# Mutating a nanobody against a Cro/CI family regulator

The target is a bacterial Cro/CI family transcriptional regulator.

Target sequence: MNEIVRSRLGELLSQRAISKGLGITPQAVNQWFSKSVIPPRFVLQLCELTGWKVIPHEIRPDLYPSTDDGLPETLRGTSHAEQSEV

Starting nanobody, numbered sequentially along its chain: QVQLVESGGGLVQTGGSLRLSCAASGRTSDILEAGWFRQAPGKEREFVSSIFWHGGRTFYANSVKGRFTISRDNAKNTVYLQMNSLKAEDTAVYYCAADSLSSDNDELGLDADYWGQGTQVTVSS

All structures and binding outcomes here are computed predictions, and none has been measured in an experiment.

## Round 1: D30E/L32G/L101I/S102Y

What does D30E/L32G/L101I/S102Y do to the starting nanobody? The predicted effect is negative, and the binder sits differently on the target. Its position 30 loses a salt bridge to target K53, and position 32 leaves target L13 and L49. Binder residue 101 moves from target L12, L13, T50 and K53 to A17, K20 and L49, while residue 102 trades hydrogen bonds with the target's E11 and L12 backbone for contact with A17. No single mutation can be blamed, and the starting design remains the current lead.

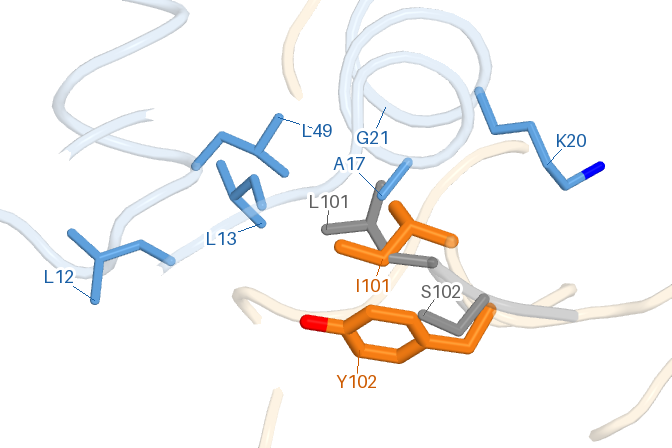
L101I and S102Y near target L13, A17, K20 and L49, with the old binder laid onto the new pose, old side chains gray, new ones orange and target residues blue. The close-ups each come from a single predicted structure, whose polar contacts are dashed; the text follows the consensus of the predictions, so the two can differ.

## Round 2: H54Y/L101Y/E107D/L108F

How does H54Y/L101Y/E107D/L108F fare? Its predicted effect is positive, and all four mutations enter the current lead. Binder Y101 keeps the leucine's partners, adds target L49, and hydrogen bonds to the backbone of target L49 and G51. Binder D107 forms salt bridges with target R16 and K20, where glutamate paired only with K20. Positions 54 and 108 keep the same neighbours.

Elsewhere, a backbone hydrogen bond from binder S29 to target K53 replaces the salt bridge from binder D30. The binder's L32 also loses target L49, and its S102 loses the bond to target E11. The new bonds at 101 and 107 may explain the gain, but neither is isolated here.

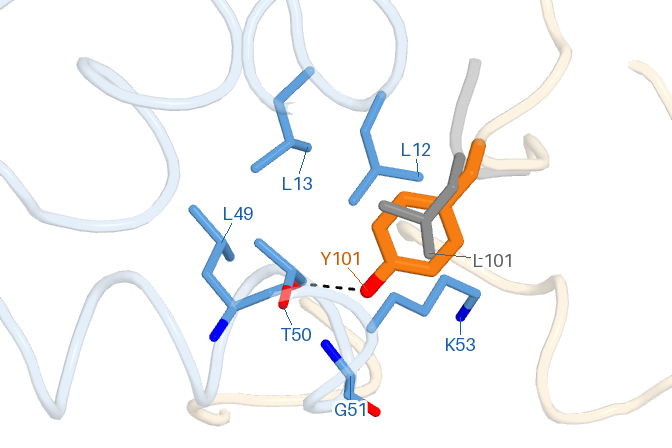
L101Y among target L12, L13, L49, T50, G51 and K53.

## Round 3: L32S/E33P/Y54G/Y101F

What follows from L32S/E33P/Y54G/Y101F? The predicted effect is strongly negative, and the binder can no longer be placed reliably. In the current lead, L32 touches target L13, E33 pairs with target K20, Y54 rests on target E48, L49 and G51, and Y101 bonds to the target backbone. The mutations remove groups suited to each role, so the cause could lie with any or all of them.

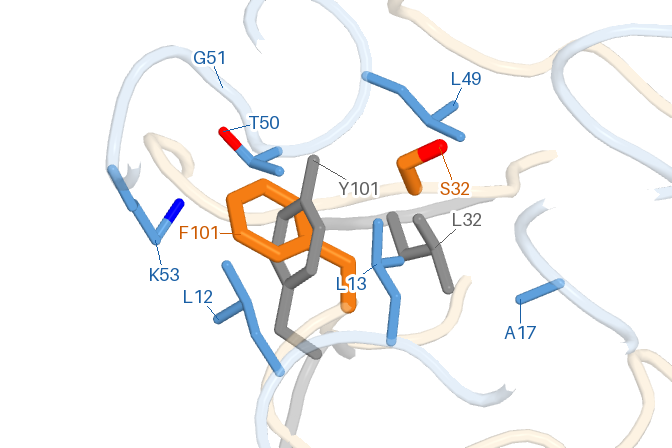
Y101F and L32S near target L12, L13, L49 and G51, with the variant laid onto the earlier pose.

## Round 4: L32G

What does L32G do alone? It has a large negative predicted effect, leaving no dependable binding arrangement. Glycine removes the side chain that lay against target L13 and may also loosen the binder's CDR1 loop. The same mutation was part of a milder setback in round 1, but both the surrounding sequence and the pose differed there.

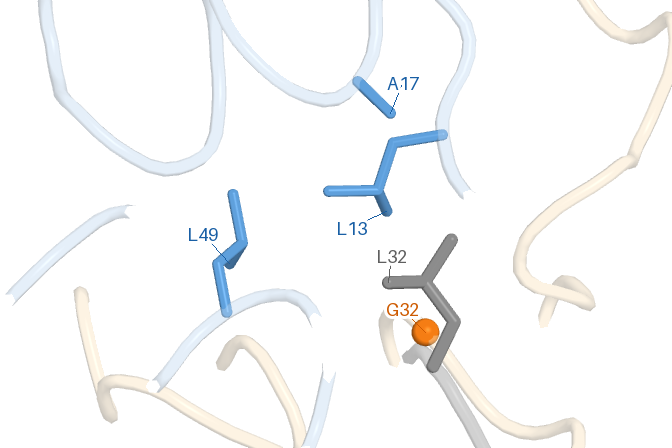
L32G beside target L13, A17 and L49.

## Round 5: D107G

Does D107G change the picture? The predicted effect is neutral, and the current lead keeps D107. Glycine gives up the salt bridges to target R16 and K20, but the neighbouring binder residue D106 picks one up with R16. A second acidic residue in the loop may therefore cover for the first.

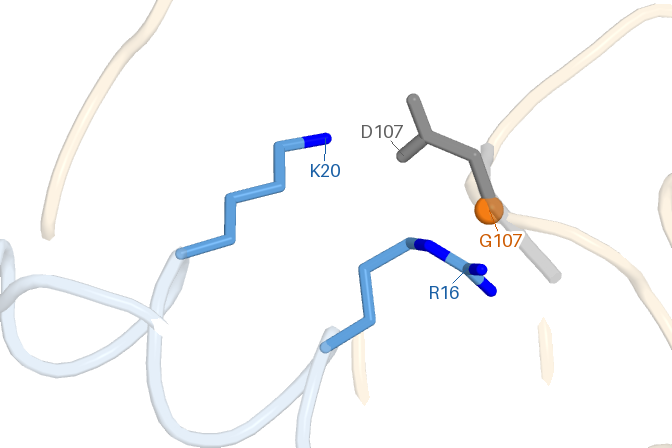
D107G beside target R16 and K20.

## Round 6: G55V

How does the binder respond to G55V? Here the predicted effect is positive, so V55 joins the current lead. Glycine only grazed target E48, whereas valine sits against both E48 and L49. Binder Y54 gives up its own contact with that leucine, and binder S102 gains a backbone hydrogen bond with target L12. The added side chain plausibly helps by covering target surface that glycine could not reach.

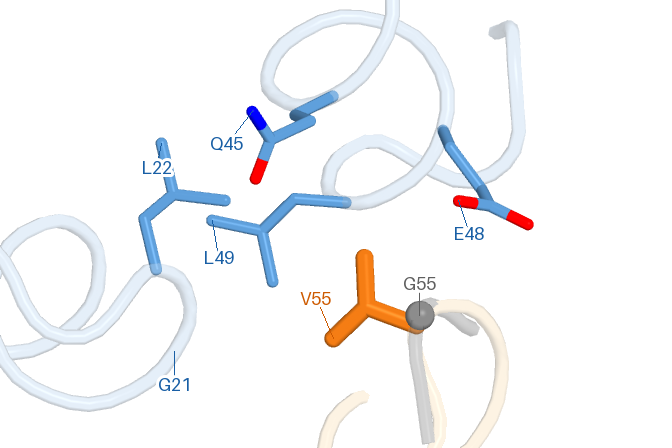
G55V near target G21, L22, Q45, E48 and L49.

## Round 7: F52E/Y54E/Y101N/D106S

Where does F52E/Y54E/Y101N/D106S take the design? Its predicted effect is sharply negative, and no trustworthy complex emerges. The binder loses the rings of F52, which lay on target K20, G21 and L49, of Y54, on target E48 and G51, and of Y101, around target L12, L13 and L49. Binder D106 had only brushed the target. Stripping so much aromatic surface is the likely problem, though the mutations cannot be judged separately.

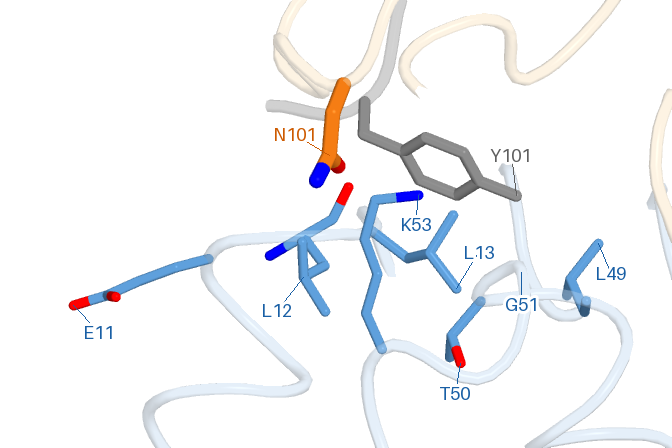
Y101N near target L12, L13, L49 and K53, with the variant superimposed on the earlier pose.

## Round 8: Y101A

What happens with Y101A? The predicted effect is large and negative. Tyrosine touched target L12, L13, L49, T50 and K53 and bonded to the backbone of L49 and G51, but alanine scarcely reaches L12. Binder S102 also loses its backbone bond to target L12, suggesting that Y101 both fills this site and steadies the adjoining CDR3 loop.

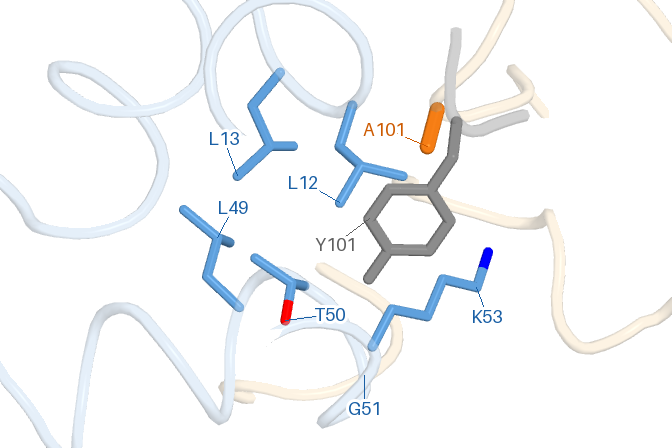
Y101A among target L12, L13, L49, T50, G51 and K53.

## Round 9: V55N

How does V55N compare with the current lead? It comes out about level in predicted effect, so valine stays. Asparagine keeps contact with target E48, loses L49 and adds a hydrogen bond to the backbone of target G21. A polar contact seems able to stand in for a hydrophobic one here.

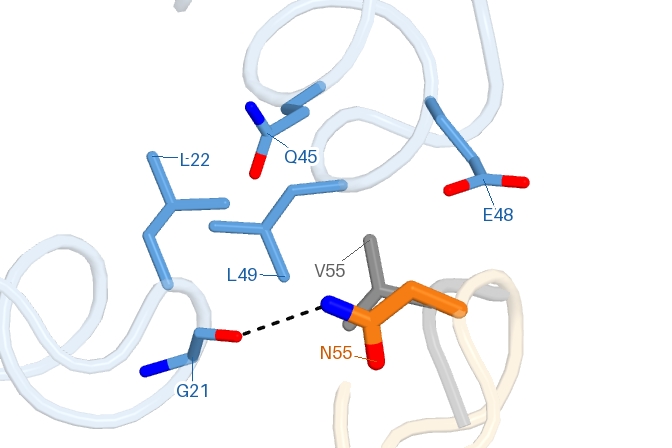
V55N near target G21, E48 and L49.

## Round 10: R57S

What comes of R57S? The predicted effect is negligible, and R57 is retained. Arginine bonded to the backbone of target K20 and leaned on G21, while serine bonds to the backbone of G21. This stretch of target backbone apparently accepts a hydrogen bond without requiring a long or charged side chain.

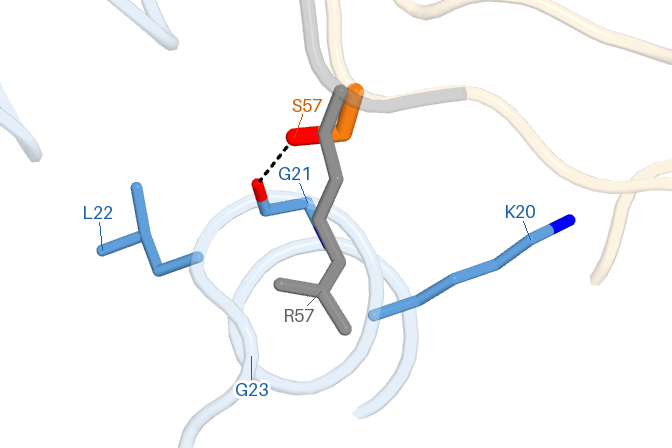
R57S beside target K20, G21, L22 and G23.

## Round 11: F52H

What does F52H bring? A strongly negative effect is predicted, with the binder's placement left uncertain. Phenylalanine lay against target K20, G21 and L49. Histidine is also a ring, but it is smaller and more polar, which probably suits a surface of leucine, glycine and lysine's hydrocarbon stem less well.

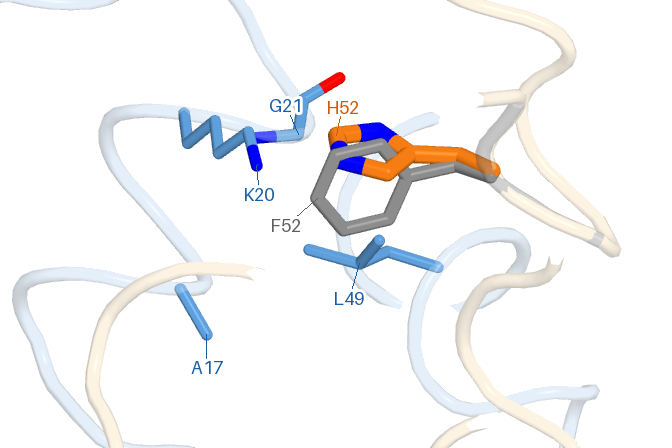
F52H near target A17, K20, G21 and L49, with the variant laid onto the earlier pose.

## Round 12: Y54L

How does Y54L turn out? Its predicted effect is negative. Tyrosine spanned target E48 and G51, whereas leucine retains only G51. Hydrophobic character alone seems insufficient to replace the reach of a broad, flat ring.

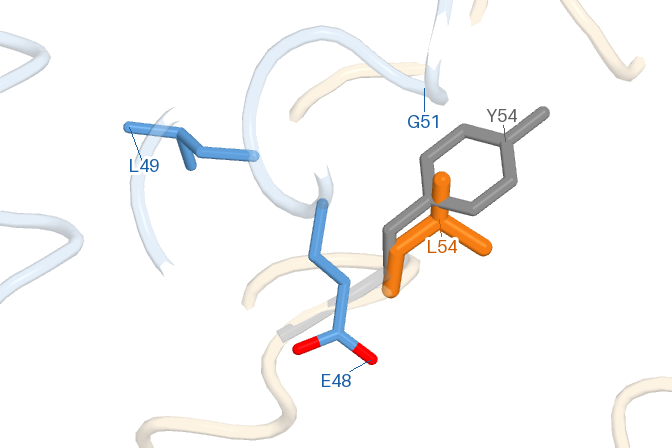
Y54L beside target E48, L49 and G51.

## Round 13: Y54I

And what about Y54I? The predicted effect is negative here too. Isoleucine holds target E48 but loses G51, and a new backbone hydrogen bond between binder D106 and target S14 does not make up the difference. Each aliphatic replacement keeps a different half of the tyrosine's footprint, which suggests that spanning both matters.

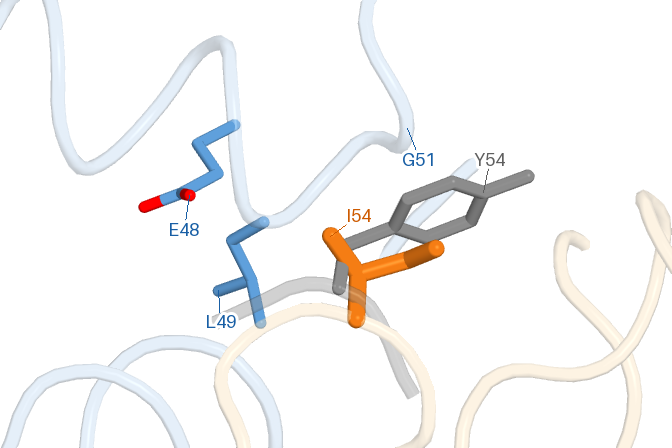
Y54I beside target E48, L49 and G51.

## Round 14: F52W

What is the result of F52W? The predicted effect is heavily negative, and the binder finds no convincing position. Tryptophan may be too bulky for the space phenylalanine occupies against target K20, G21 and L49. Together with F52H, this points to a site that is selective about size as well as polarity.

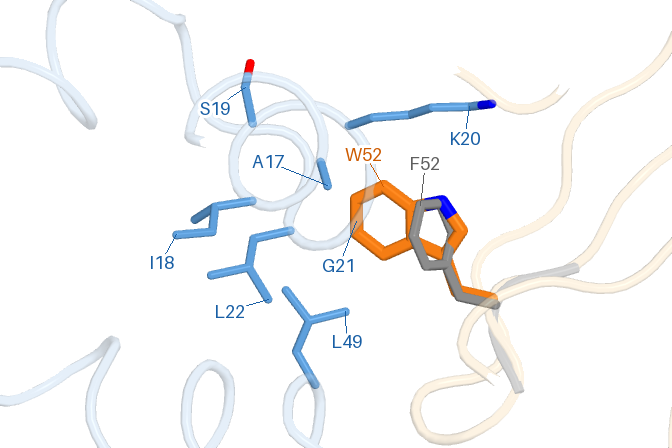
F52W near target A17, K20, G21, L22 and L49, with the variant overlaid on the earlier pose.

## Round 15: S102H

Does S102H make a difference? Its predicted effect is essentially neutral, and serine stays. Histidine preserves the hydrogen bonds to the backbone of target E11 and L12 and adds some packing against L12. The bond to L12 runs from backbone to backbone, which may explain why the side chain can vary.

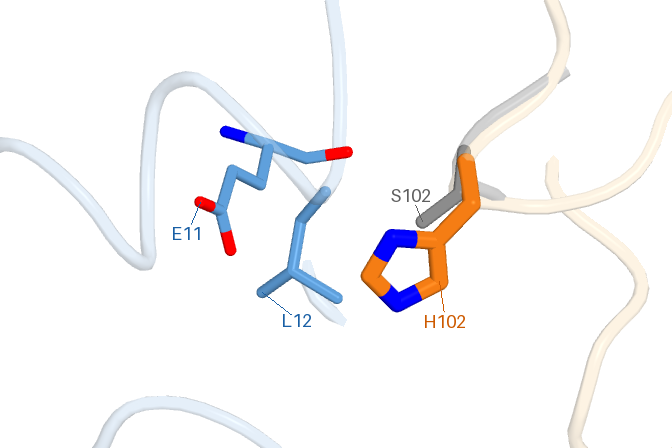
S102H beside target E11 and L12.

## Round 16: S50Y

How does S50Y play out? The predicted effect is close to none, so the mutation is not kept. Like serine, tyrosine only skims target K20. Binder E33 loses its salt bridge to that lysine, while binder D106 gains a hydrogen bond to target S14. These shifts may offset each other, or neither may matter much.

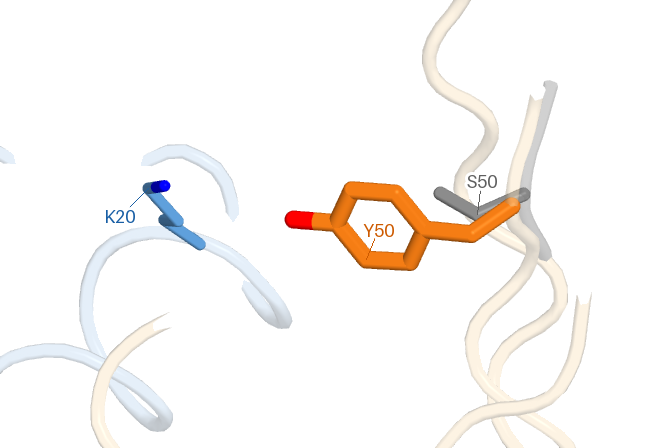
S50Y beside target K20.

## Round 17: Y101R

What does Y101R do? The predicted effect is strongly negative. Arginine still touches target L12 and T50 and bonds to the L49 backbone, but it loses the packing against L13, L49 and K53 and the bond to G51. Binder D30 regains its salt bridge with target K53, while binder S29 and S102 lose backbone bonds to target K53 and L12, respectively. A flexible, charged chain appears to be a poor substitute for a ring among these leucines.

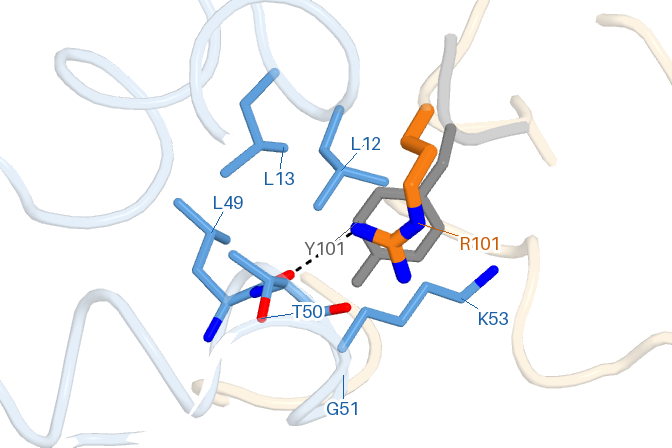
Y101R among target L12, L13, L49, T50, G51 and K53.

## Round 18: L32W

What is the outcome of L32W? A large negative effect is predicted, and the complex cannot be modelled with confidence. Leucine rested on target L13, and tryptophan may crowd that spot or distort its own loop. Since glycine also fares badly, the position seems to need an intermediate size.

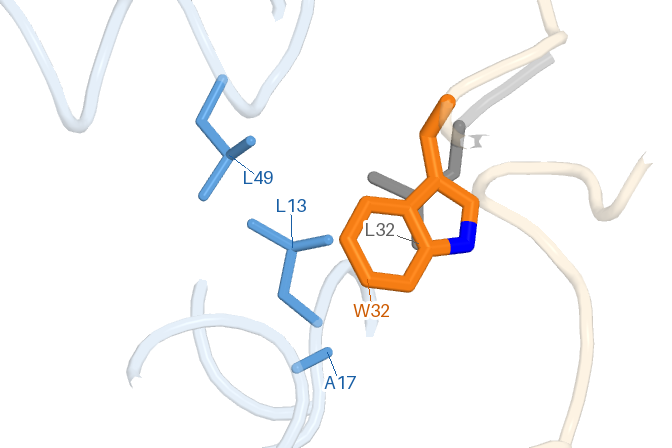
L32W beside target L13, A17 and L49.

## Round 19: D30N/R57T/D104T/L110S

How does D30N/R57T/D104T/L110S compare? The combined predicted effect is neutral, and the current lead stands. Binder T57 still touches target G21 and moves its hydrogen bond from the K20 backbone to that of G21, much as serine did. Binder N30 just grazes target K53, and positions 104 and 110 make no lasting target contact before or after.

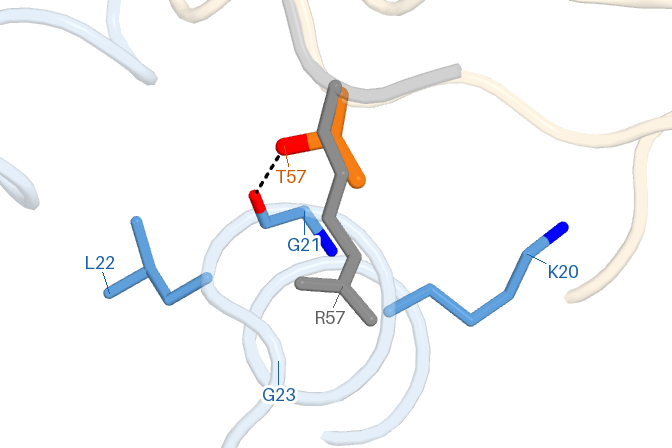
R57T beside target K20, G21, L22 and G23.

## What this target wants from a binder

The best design carries H54Y/G55V/L101Y/E107D/L108F, from rounds 2 and 6. Its predicted binding is far better than the starting nanobody's, and its interface is modelled with confidence.

Final sequence: QVQLVESGGGLVQTGGSLRLSCAASGRTSDILEAGWFRQAPGKEREFVSSIFWYVGRTFYANSVKGRFTISRDNAKNTVYLQMNSLKAEDTAVYYCAADSYSSDNDDFGLDADYWGQGTQVTVSS

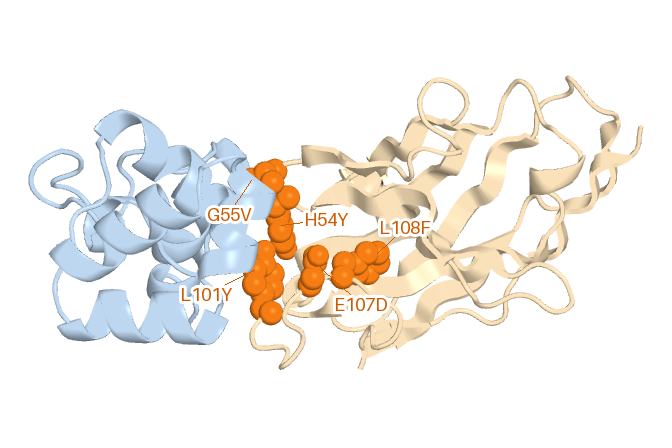
The whole final complex, with the target pale blue, the binder pale orange and side chains that differ from the start as orange spheres.

The predictions favor well-fitted aromatic and hydrophobic side chains over the target surface around L12, L13, G21 and L49. At binder position 101 they favor tyrosine, which combines broad packing with hydrogen bonds to the target backbone. They also prefer phenylalanine at 52, leucine at 32, and a tyrosine at 54 that spans target E48 and G51. Position 55 benefits from a modest side chain reaching target E48, with valine and asparagine about equal.

The polar contacts are more forgiving. Binder position 57 bonds to the target backbone as arginine, serine or threonine, and position 102 as serine or histidine. The salt bridges from binder E33 or D107 can be lost at little predicted cost, at least when binder D106 gains a contact.

The changes to avoid, by these predictions, are shrinking or charging position 101, putting histidine or tryptophan at 52, swapping the ring at 54 for a branched aliphatic chain, and making position 32 much smaller or larger.